# Fitting a minibinder to a tetratricopeptide repeat protein

How can one small protein satisfy a surface that is both greasy and charged? The site on this tetratricopeptide repeat protein, from an Armatimonadota bacterium, mixes alanines and leucines with amides and charged side chains. A binder must cover the nonpolar patches while offering partners to the polar groups it takes away from water.

The target sequence: MEDGGYYEKGLEALKAGDNEAAIKLLEEASRNTPDDWRVFNVLGAAYAGKGLYEKAIGAFKAAEQLAPKVASIHYNIAQAYEAAGIFSEADYEYEKALQIDPNYAKAKSAREALRERMKHLKQQ

The starting binder, 93 residues long: EREREREREEIIEKILEFARKHAPDDPDLIYFAERFIIVVEESSGSDDEDDDLAVLMMKGALEFPIKRYFGKTDKKKYEEFMKLVDELSELRQ

Here is the predicted structure of the unmutated complex.
């Protein structure tokens, strides 16, 4: 699982707020370790942090294919859909996260807020 | 700990006041500001990578409505608001 340090360097860049550098480093990590779902998960978050939601969802879906029972991947997909304004898909993915982990507090509170938002928008 | 909690509460109040004062008719900005605050509070004191990513993603989700609303017409307000957002993100840990 050693990728020449690109994953760790990408995480450091992301924490430092350098999303451009983080994406480049994480893309290299994804080529070096294409079977590591964590790399794709963090890459998806980096794309989402820049508002590149189509790329974010694509990366998260790659992580999901590699690790289909990780609730936080579905939570991340939901956040990306929510940020993109695609609320019905976000709701579905929050539900998936809760099916995997019913005690996932962040997914539960996120889904409640989202459903209230959707209800309000329908009443306009 | 208590001092840090007080700082977070002050920043949270400033974020909400800013959103309500400067974008009262933009329900996306208010919604994402509140979502960001909740994610930060739910991730407080955590060094879990998933919590770091959740905060990062919601910060990004909030940044784009702010940029859309202020970025063309009031760069100073955009920078002021993003400073509060960044400060809150850093204080969660």
């Amino acid at each position: 699982m050693e990728d020449g340090g690109y994953y760790e360097k990408g995480l450091e860049a992301l924490k430092a707020g350098d999303n451009e550098a983080a994406i480049k480093l994480l893309e290299e990590a994804s080529r070096n370790t294409p079977d590591d779902w964590r790399v794709f998960n963090v890459l998806g978050a980096a794309y989402a942090g820049k508002g590149l939601y189509e790329k974010a969802i694509g990366a998260f879906k790659a992580a999901e294919q590699l690790a289909p029972k990780v609730a936080s991947i579905h939570y991340n997909i939901a956040q990306a859909y929510e940020a993109a304004g695609i609320f019905s898909e976000a709701d579905y993915e929050y539900e998936k996260a809760l099916q995997i982990d019913p005690n996932y507090a962040k997914a539960k509170s996120a889904r409640e807020a989202l459903r209230e938002r959707m209800k309000h928008l329908k009443q306009q | 700990e208590r001092e840090r909690e007080r700082e977070r509460e002050e920043i949270i109040e400033k974020i909400l006041e800013f959103a309500r004062k400067h974008a009262p008719d933009d329900p996306d900005l208010i919604y994402f500001a509140e979502r960001f605050i909740i994610v930060v509070e739910e991730s407080s004191g955590s060094d879990d990578e998933d919590d770091d990513l959740a905060v990062l993603m919601m910060k990004g989700a909030l940044e784009f409505p702010i940029k859309r609303y202020f970025g063309k017409t009031d760069k100073k307000k955009y920078e002021e608001f993003m400073k509060l957002v960044d400060e809150l993100s850093e204080l969660r840990q």

Every structure and every change in binding here is predicted, and none is measured. Each design makes swaps in the incumbent, the best binder so far, and is compared with it. At the outset, the binder's helices 2 and 3 form the interface.

## 1. Positions 28, 32 and 35

Is D28N+F32V+R35Y predicted to bind worse than the starting binder? Yes, far worse. In helix 2, D28 and R35 form salt bridges with the target's R117 and E82, while F32 rests against its E82 and A83. The swaps remove both bridges and the ring's contact. Y35 hydrogen-bonds to target Q79 and E82, but a neutral hydroxyl probably cannot replace a charge pair. No swap can be blamed alone, and none is kept.

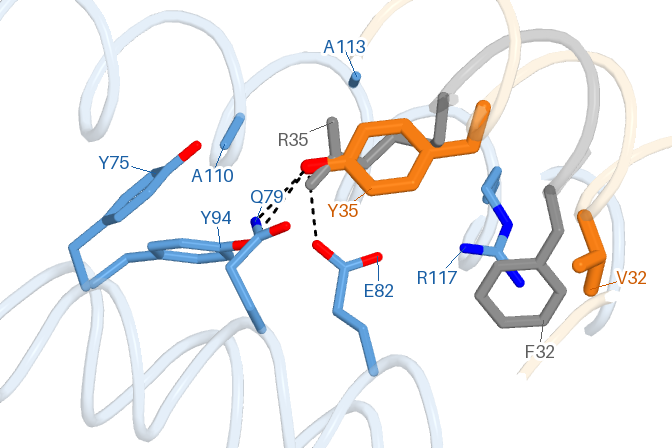
R35Y and F32V near target Q79, E82 and Y94, with old side chains gray, new ones orange and target residues blue. Dashes in these pictures mark polar contacts in a single prediction; a bond that most other predictions lack is treated as absent in the text.

## 2. Positions 31, 35 and 54

Is Y31E+R35N+A54D predicted to gain or lose affinity? It is expected to lose a great deal. The model cannot place this binder reliably, so only the old contacts offer clues. Y31 and R35 both engage target E82, and A54 nestles against target Y75 and K106. Adding an acid near E82, removing its positive partner and crowding a charge into alanine's space could each hurt. The starting binder stays.

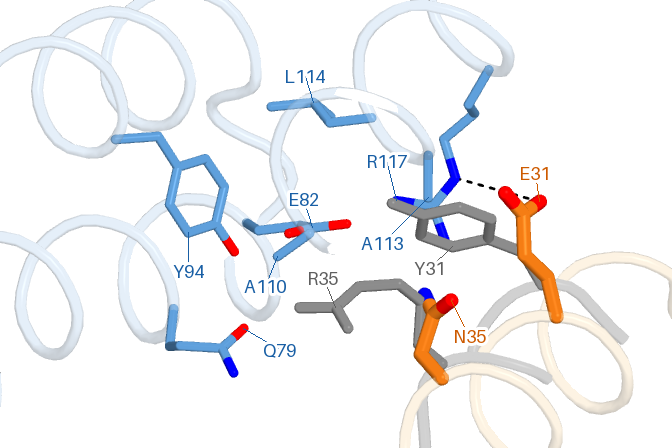
Y31E and R35N near target E82, Y94 and R117.

## 3. Position 64

How does F64Q alter predicted recognition of the target? Recognition improves, and this design becomes the incumbent. F64, in helix 3, lies against target K50 and G51, whereas glutamine touches G51 and Y53. A polar side chain may suit this edge of the site better than a greasy ring. The contacts alone do not explain the gain, especially as binder A54 loses its backbone hydrogen bond to target Q79.

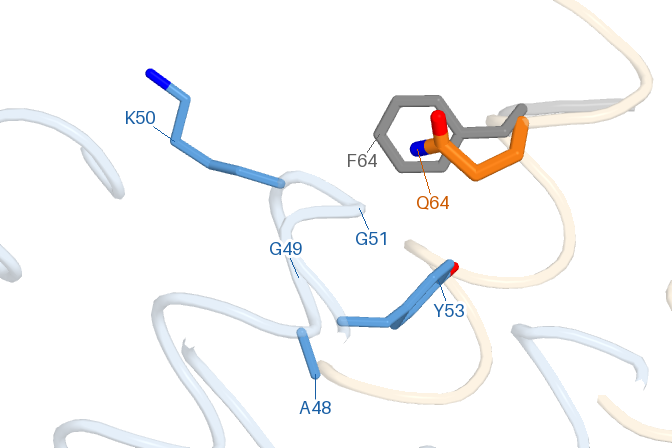
F64Q beside target K50, G51 and Y53.

## 4. Position 27

Is P27D expected to bind worse than the incumbent? No, about equally. The proline in helix 2 only grazes target R117, while aspartate hydrogen-bonds to target H120 and Q124. Such peripheral bonds may simply replace bonds to water. The swap is set aside.

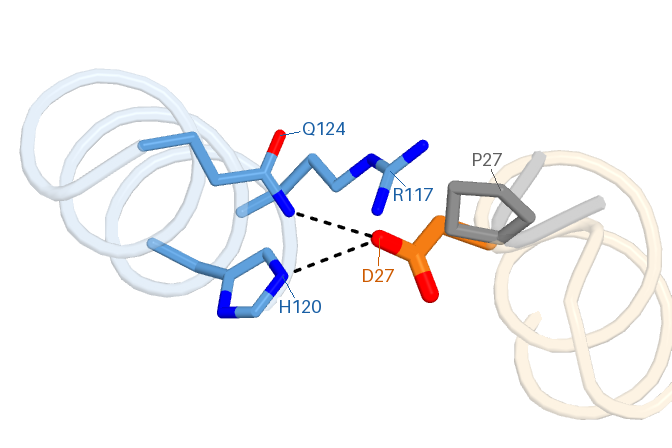
P27D near target R117, H120 and Q124.

## 5. Positions 39, 51 and 56

Is V39I+D51A+L56K expected to gain or lose affinity? To lose it, by a wide margin. Position 39 hardly engages the target either way, but A51 gives up the salt bridge to target K106, which also loses its contacts with binder S43 and A54. K56 still touches target L14 but leaves A45. A broken charge pair and a new charge on a nonpolar patch are both plausible costs. The incumbent stands.

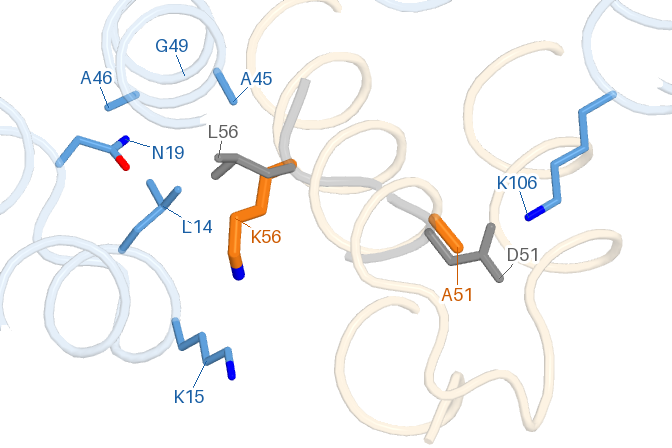
L56K and D51A with target L14, A45 and K106.

## 6. Position 49

What does E49M do to modelled recognition? It leaves it essentially unchanged. In helix 3, methionine gives up glutamate's hydrogen bond to target Y7 and lies against target L11. That bond therefore seems dispensable, at least with a nonpolar contact in its place. E49 stays.

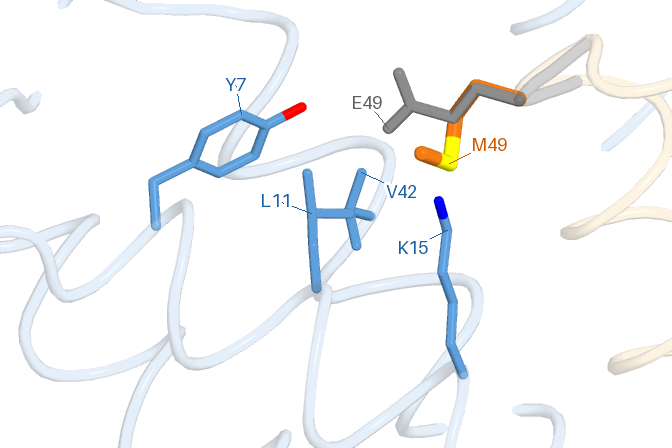
E49M beside target Y7 and L11.

## 7. Positions 27, 28 and 32

Is P27A+D28K+F32Q a worse binder in the prediction? Yes, much worse. A27 is as marginal as proline, but K28 replaces the salt bridge to target R117 with a like charge, and Q32 only brushes target E82 and A83. A new bridge from binder D52 to target K15 does not rescue it. As in design 1, positions 28 and 32 change together, so their effects cannot be separated. Nothing carries forward.

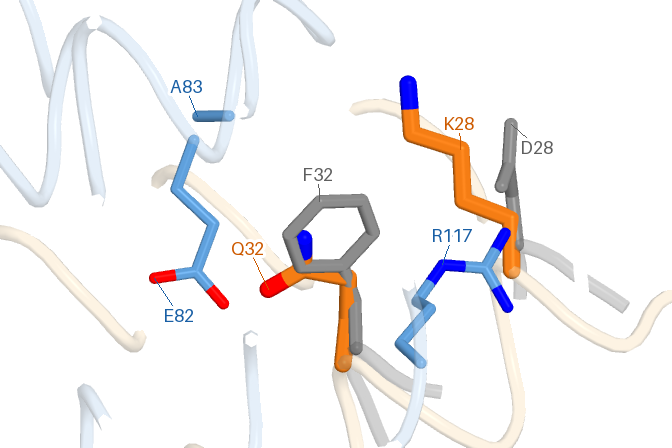
F32Q and D28K near target E82, A83 and R117.

## 8. Positions 27, 57 and 89

Is P27D+M57Q+S89Y predicted to gain or lose affinity? It is expected to gain it, and all three swaps enter the incumbent. M57 occupies a pocket lined by target A45, A48, F60, N76, Q79 and A80. Glutamine keeps much of that fit and adds hydrogen bonds to N76 and Q79, apparently suiting a partly polar hollow.

In helix 4, Y89 reaches the backbone of target K15, where serine made no lasting contact, and D27 bonds to target Q124. Since P27D alone changed little, the other swaps are likelier contributors, but neither is isolated.

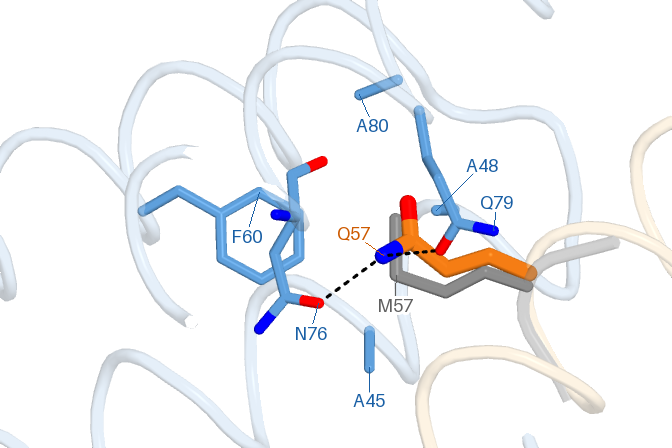
M57Q among target A45, A48, F60, N76, Q79 and A80.

## 9. Positions 27, 50 and 63

How does D27N+D50M+E63K change predicted recognition? Recognition worsens, and the incumbent holds. N27 loses the hydrogen bond to target Q124. M50 still touches target S72 but lacks aspartate's bond to it, and position 63 goes from slight contact to none that persists. Given how little design 4 gained at position 27, the S72 bond is a reasonable but unproven suspect.

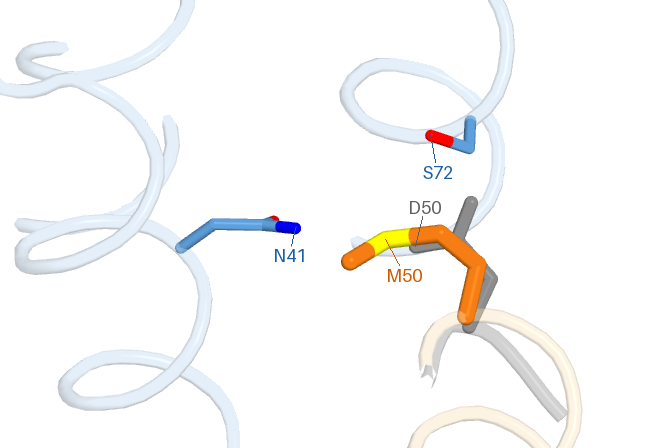
D50M beside target N41 and S72.

## 10. Position 13

Does E13K make predicted binding worse? No, it is equivalent. Neither side chain at this helix 1 position holds a contact with the target, which probably explains why even a charge reversal goes unnoticed. E13 remains.

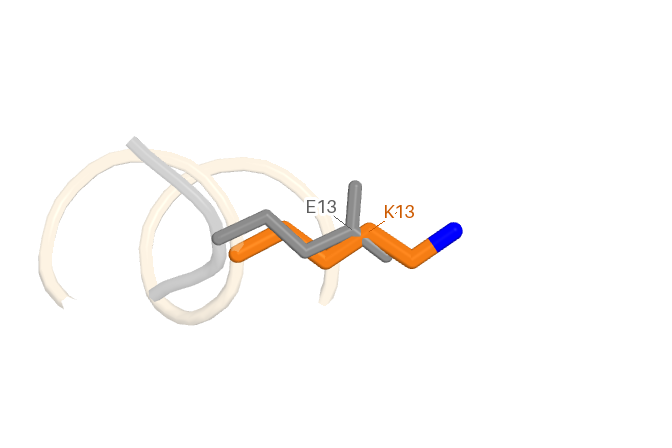
E13K, with no target residue close enough to be drawn.

## 11. Positions 27, 28 and 57

Is predicted affinity likely to rise or fall with D27H+D28N+Q57Y? It is expected to fall sharply. H27 and N28 give up their links to target Q124 and R117. Y57 bonds to the backbone of target Q79 and A80 but loses touch with A45, F60 and N76, suggesting that the ring fits the pocket poorly. The lost salt bridge could matter just as much. These swaps are dropped.

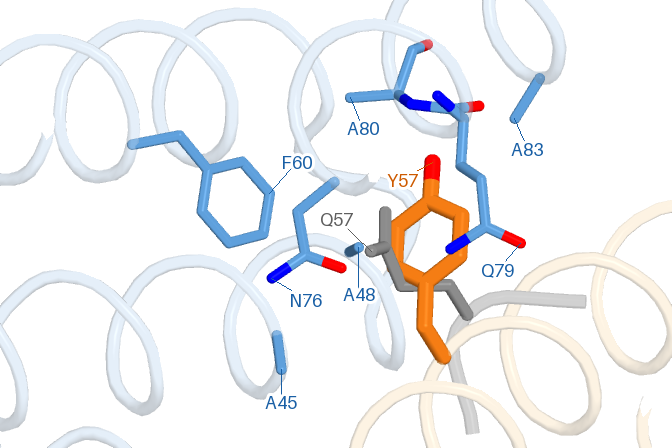
Q57Y among target A45, F60, N76, Q79 and A80.

## 12. Positions 56, 64 and 92

What happens to computed recognition with L56I+Q64H+R92A? It stays about level. Isoleucine keeps leucine's contact with target L14. H64 lets go of target G51, and A92, in a loop, loses arginine's bond to the backbone of target K15. Binder D52 and Y89 gain contacts with K15, so the changes may cancel. The incumbent is retained.

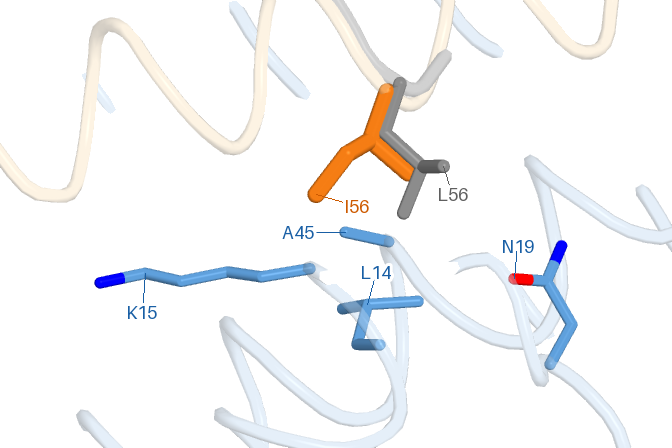
L56I near target L14, K15 and A45.

## 13. Position 56

Is L56F modelled as worse than the incumbent? No, they are comparable. Leucine touches target L14, while the ring also spreads over target G17, N19, A45, A46 and G49. The patch seems to accept a larger nonpolar group without rewarding it, so broader contact need not mean a better design. The swap is not adopted.

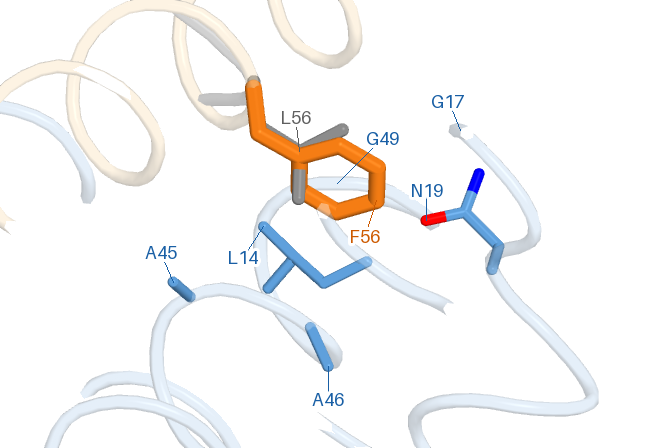
L56F with target L14, N19, A45 and G49.

## 14. Positions 15, 38 and 56

Would I15V+I38Q+L56I be expected to gain or lose affinity? To gain it, so this design becomes the incumbent. Binder position 15 stays off the interface, Q38 skims target A110 and A113 as well as the S109 that isoleucine grazed, and I56 keeps the contact with target L14. Binder Y89 also settles against target K15. These modest shifts do not explain the gain, and no single swap earns the credit.

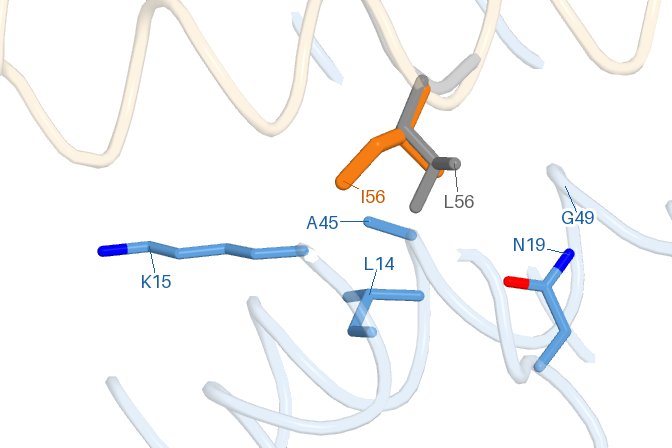
L56I beside target L14, K15, A45 and G49.

## 15. Positions 52, 58 and 60

How does D52S+M58F+G60R affect predicted recognition? Recognition worsens. S52 loses the salt bridge to target K15. F58 extends methionine's contact with target Q79 to E82, and R60 presses on target G49, K50 and G51, where glycine made only light contact. Meanwhile binder S43, A54 and Q57 lose contacts with target K106, Q79 and A45, respectively. The added bulk may shift helix 3. The incumbent stays.

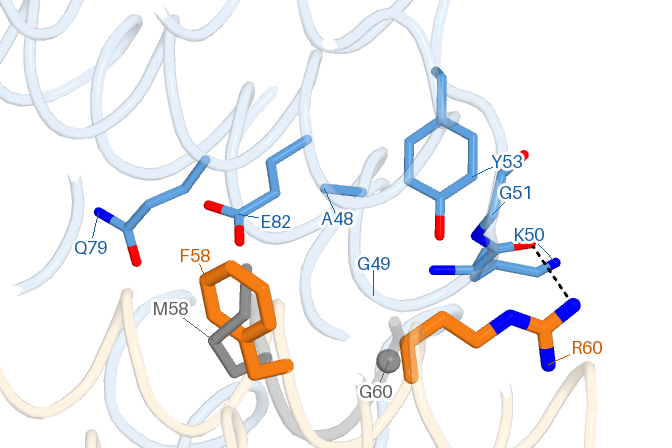
G60R and M58F near target G49, K50, G51, Q79 and E82.

## 16. Positions 38, 42 and 60

Is Q38I+E42Y+G60Y predicted to bind worse? Yes, and it is not kept. I38 loses glutamine's light contacts, and Y42 trades a hydrogen bond to target S109 for contact with target K106. Y60 covers target G49, K50, G51 and Y53, yet binder S43, A54 and Q57 lose the same contacts as in design 15. That repetition suggests crowding at position 60, though neither design isolates it.

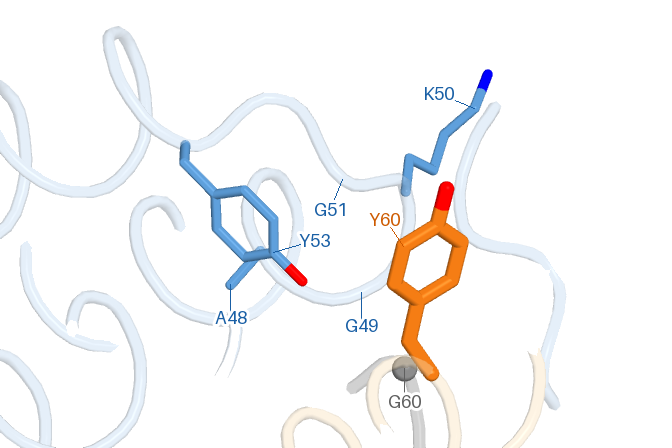
G60Y beside target G49, K50, G51 and Y53.

## What the target asks of a binder

Design 14 is the best overall, with a confidently modelled interface and predicted binding far better than at the start. It carries I15V+P27D+I38Q+L56I+M57Q+F64Q+S89Y.

Its sequence: EREREREREEIIEKVLEFARKHAPDDDDLIYFAERFIQVVEESSGSDDEDDDLAVIQMKGALEQPIKRYFGKTDKKKYEEFMKLVDELYELRQ

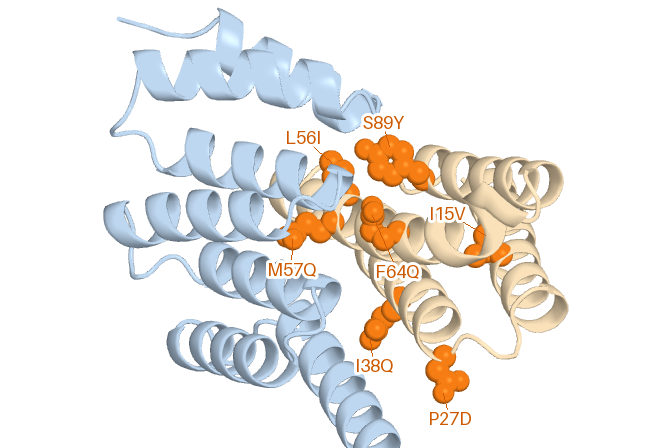
The final complex, with the target pale blue, the binder pale orange and side chains that differ from the start as orange spheres.

The predictions favor keeping charge pairs: binder D28 with target R117, R35 with target E82, D51 with target K106 and D52 with target K15. They also favor aromatic Y31 and F32 beside target E82, a small A54 against target Y75, and a hydrogen-bonding D50 at target S72. This evidence comes from grouped swaps, so individual shares are uncertain.

In the target's pocket around N76 and Q79, the favored residue is Q57, which both fills space and hydrogen-bonds. It is accompanied by a nonpolar side chain at binder position 56 over target L14, and by Y89 against target K15. Glutamine over phenylalanine at position 64 is the only improvement isolated by a single swap, while positions 13, 27 and 49 tolerate the lone swaps tried.

The predictions argue against removing those salt bridges, putting a charge at 54 or 56, or adding bulk at 57 or 60. They favor a close, chemically matched fit over simply touching more of the target.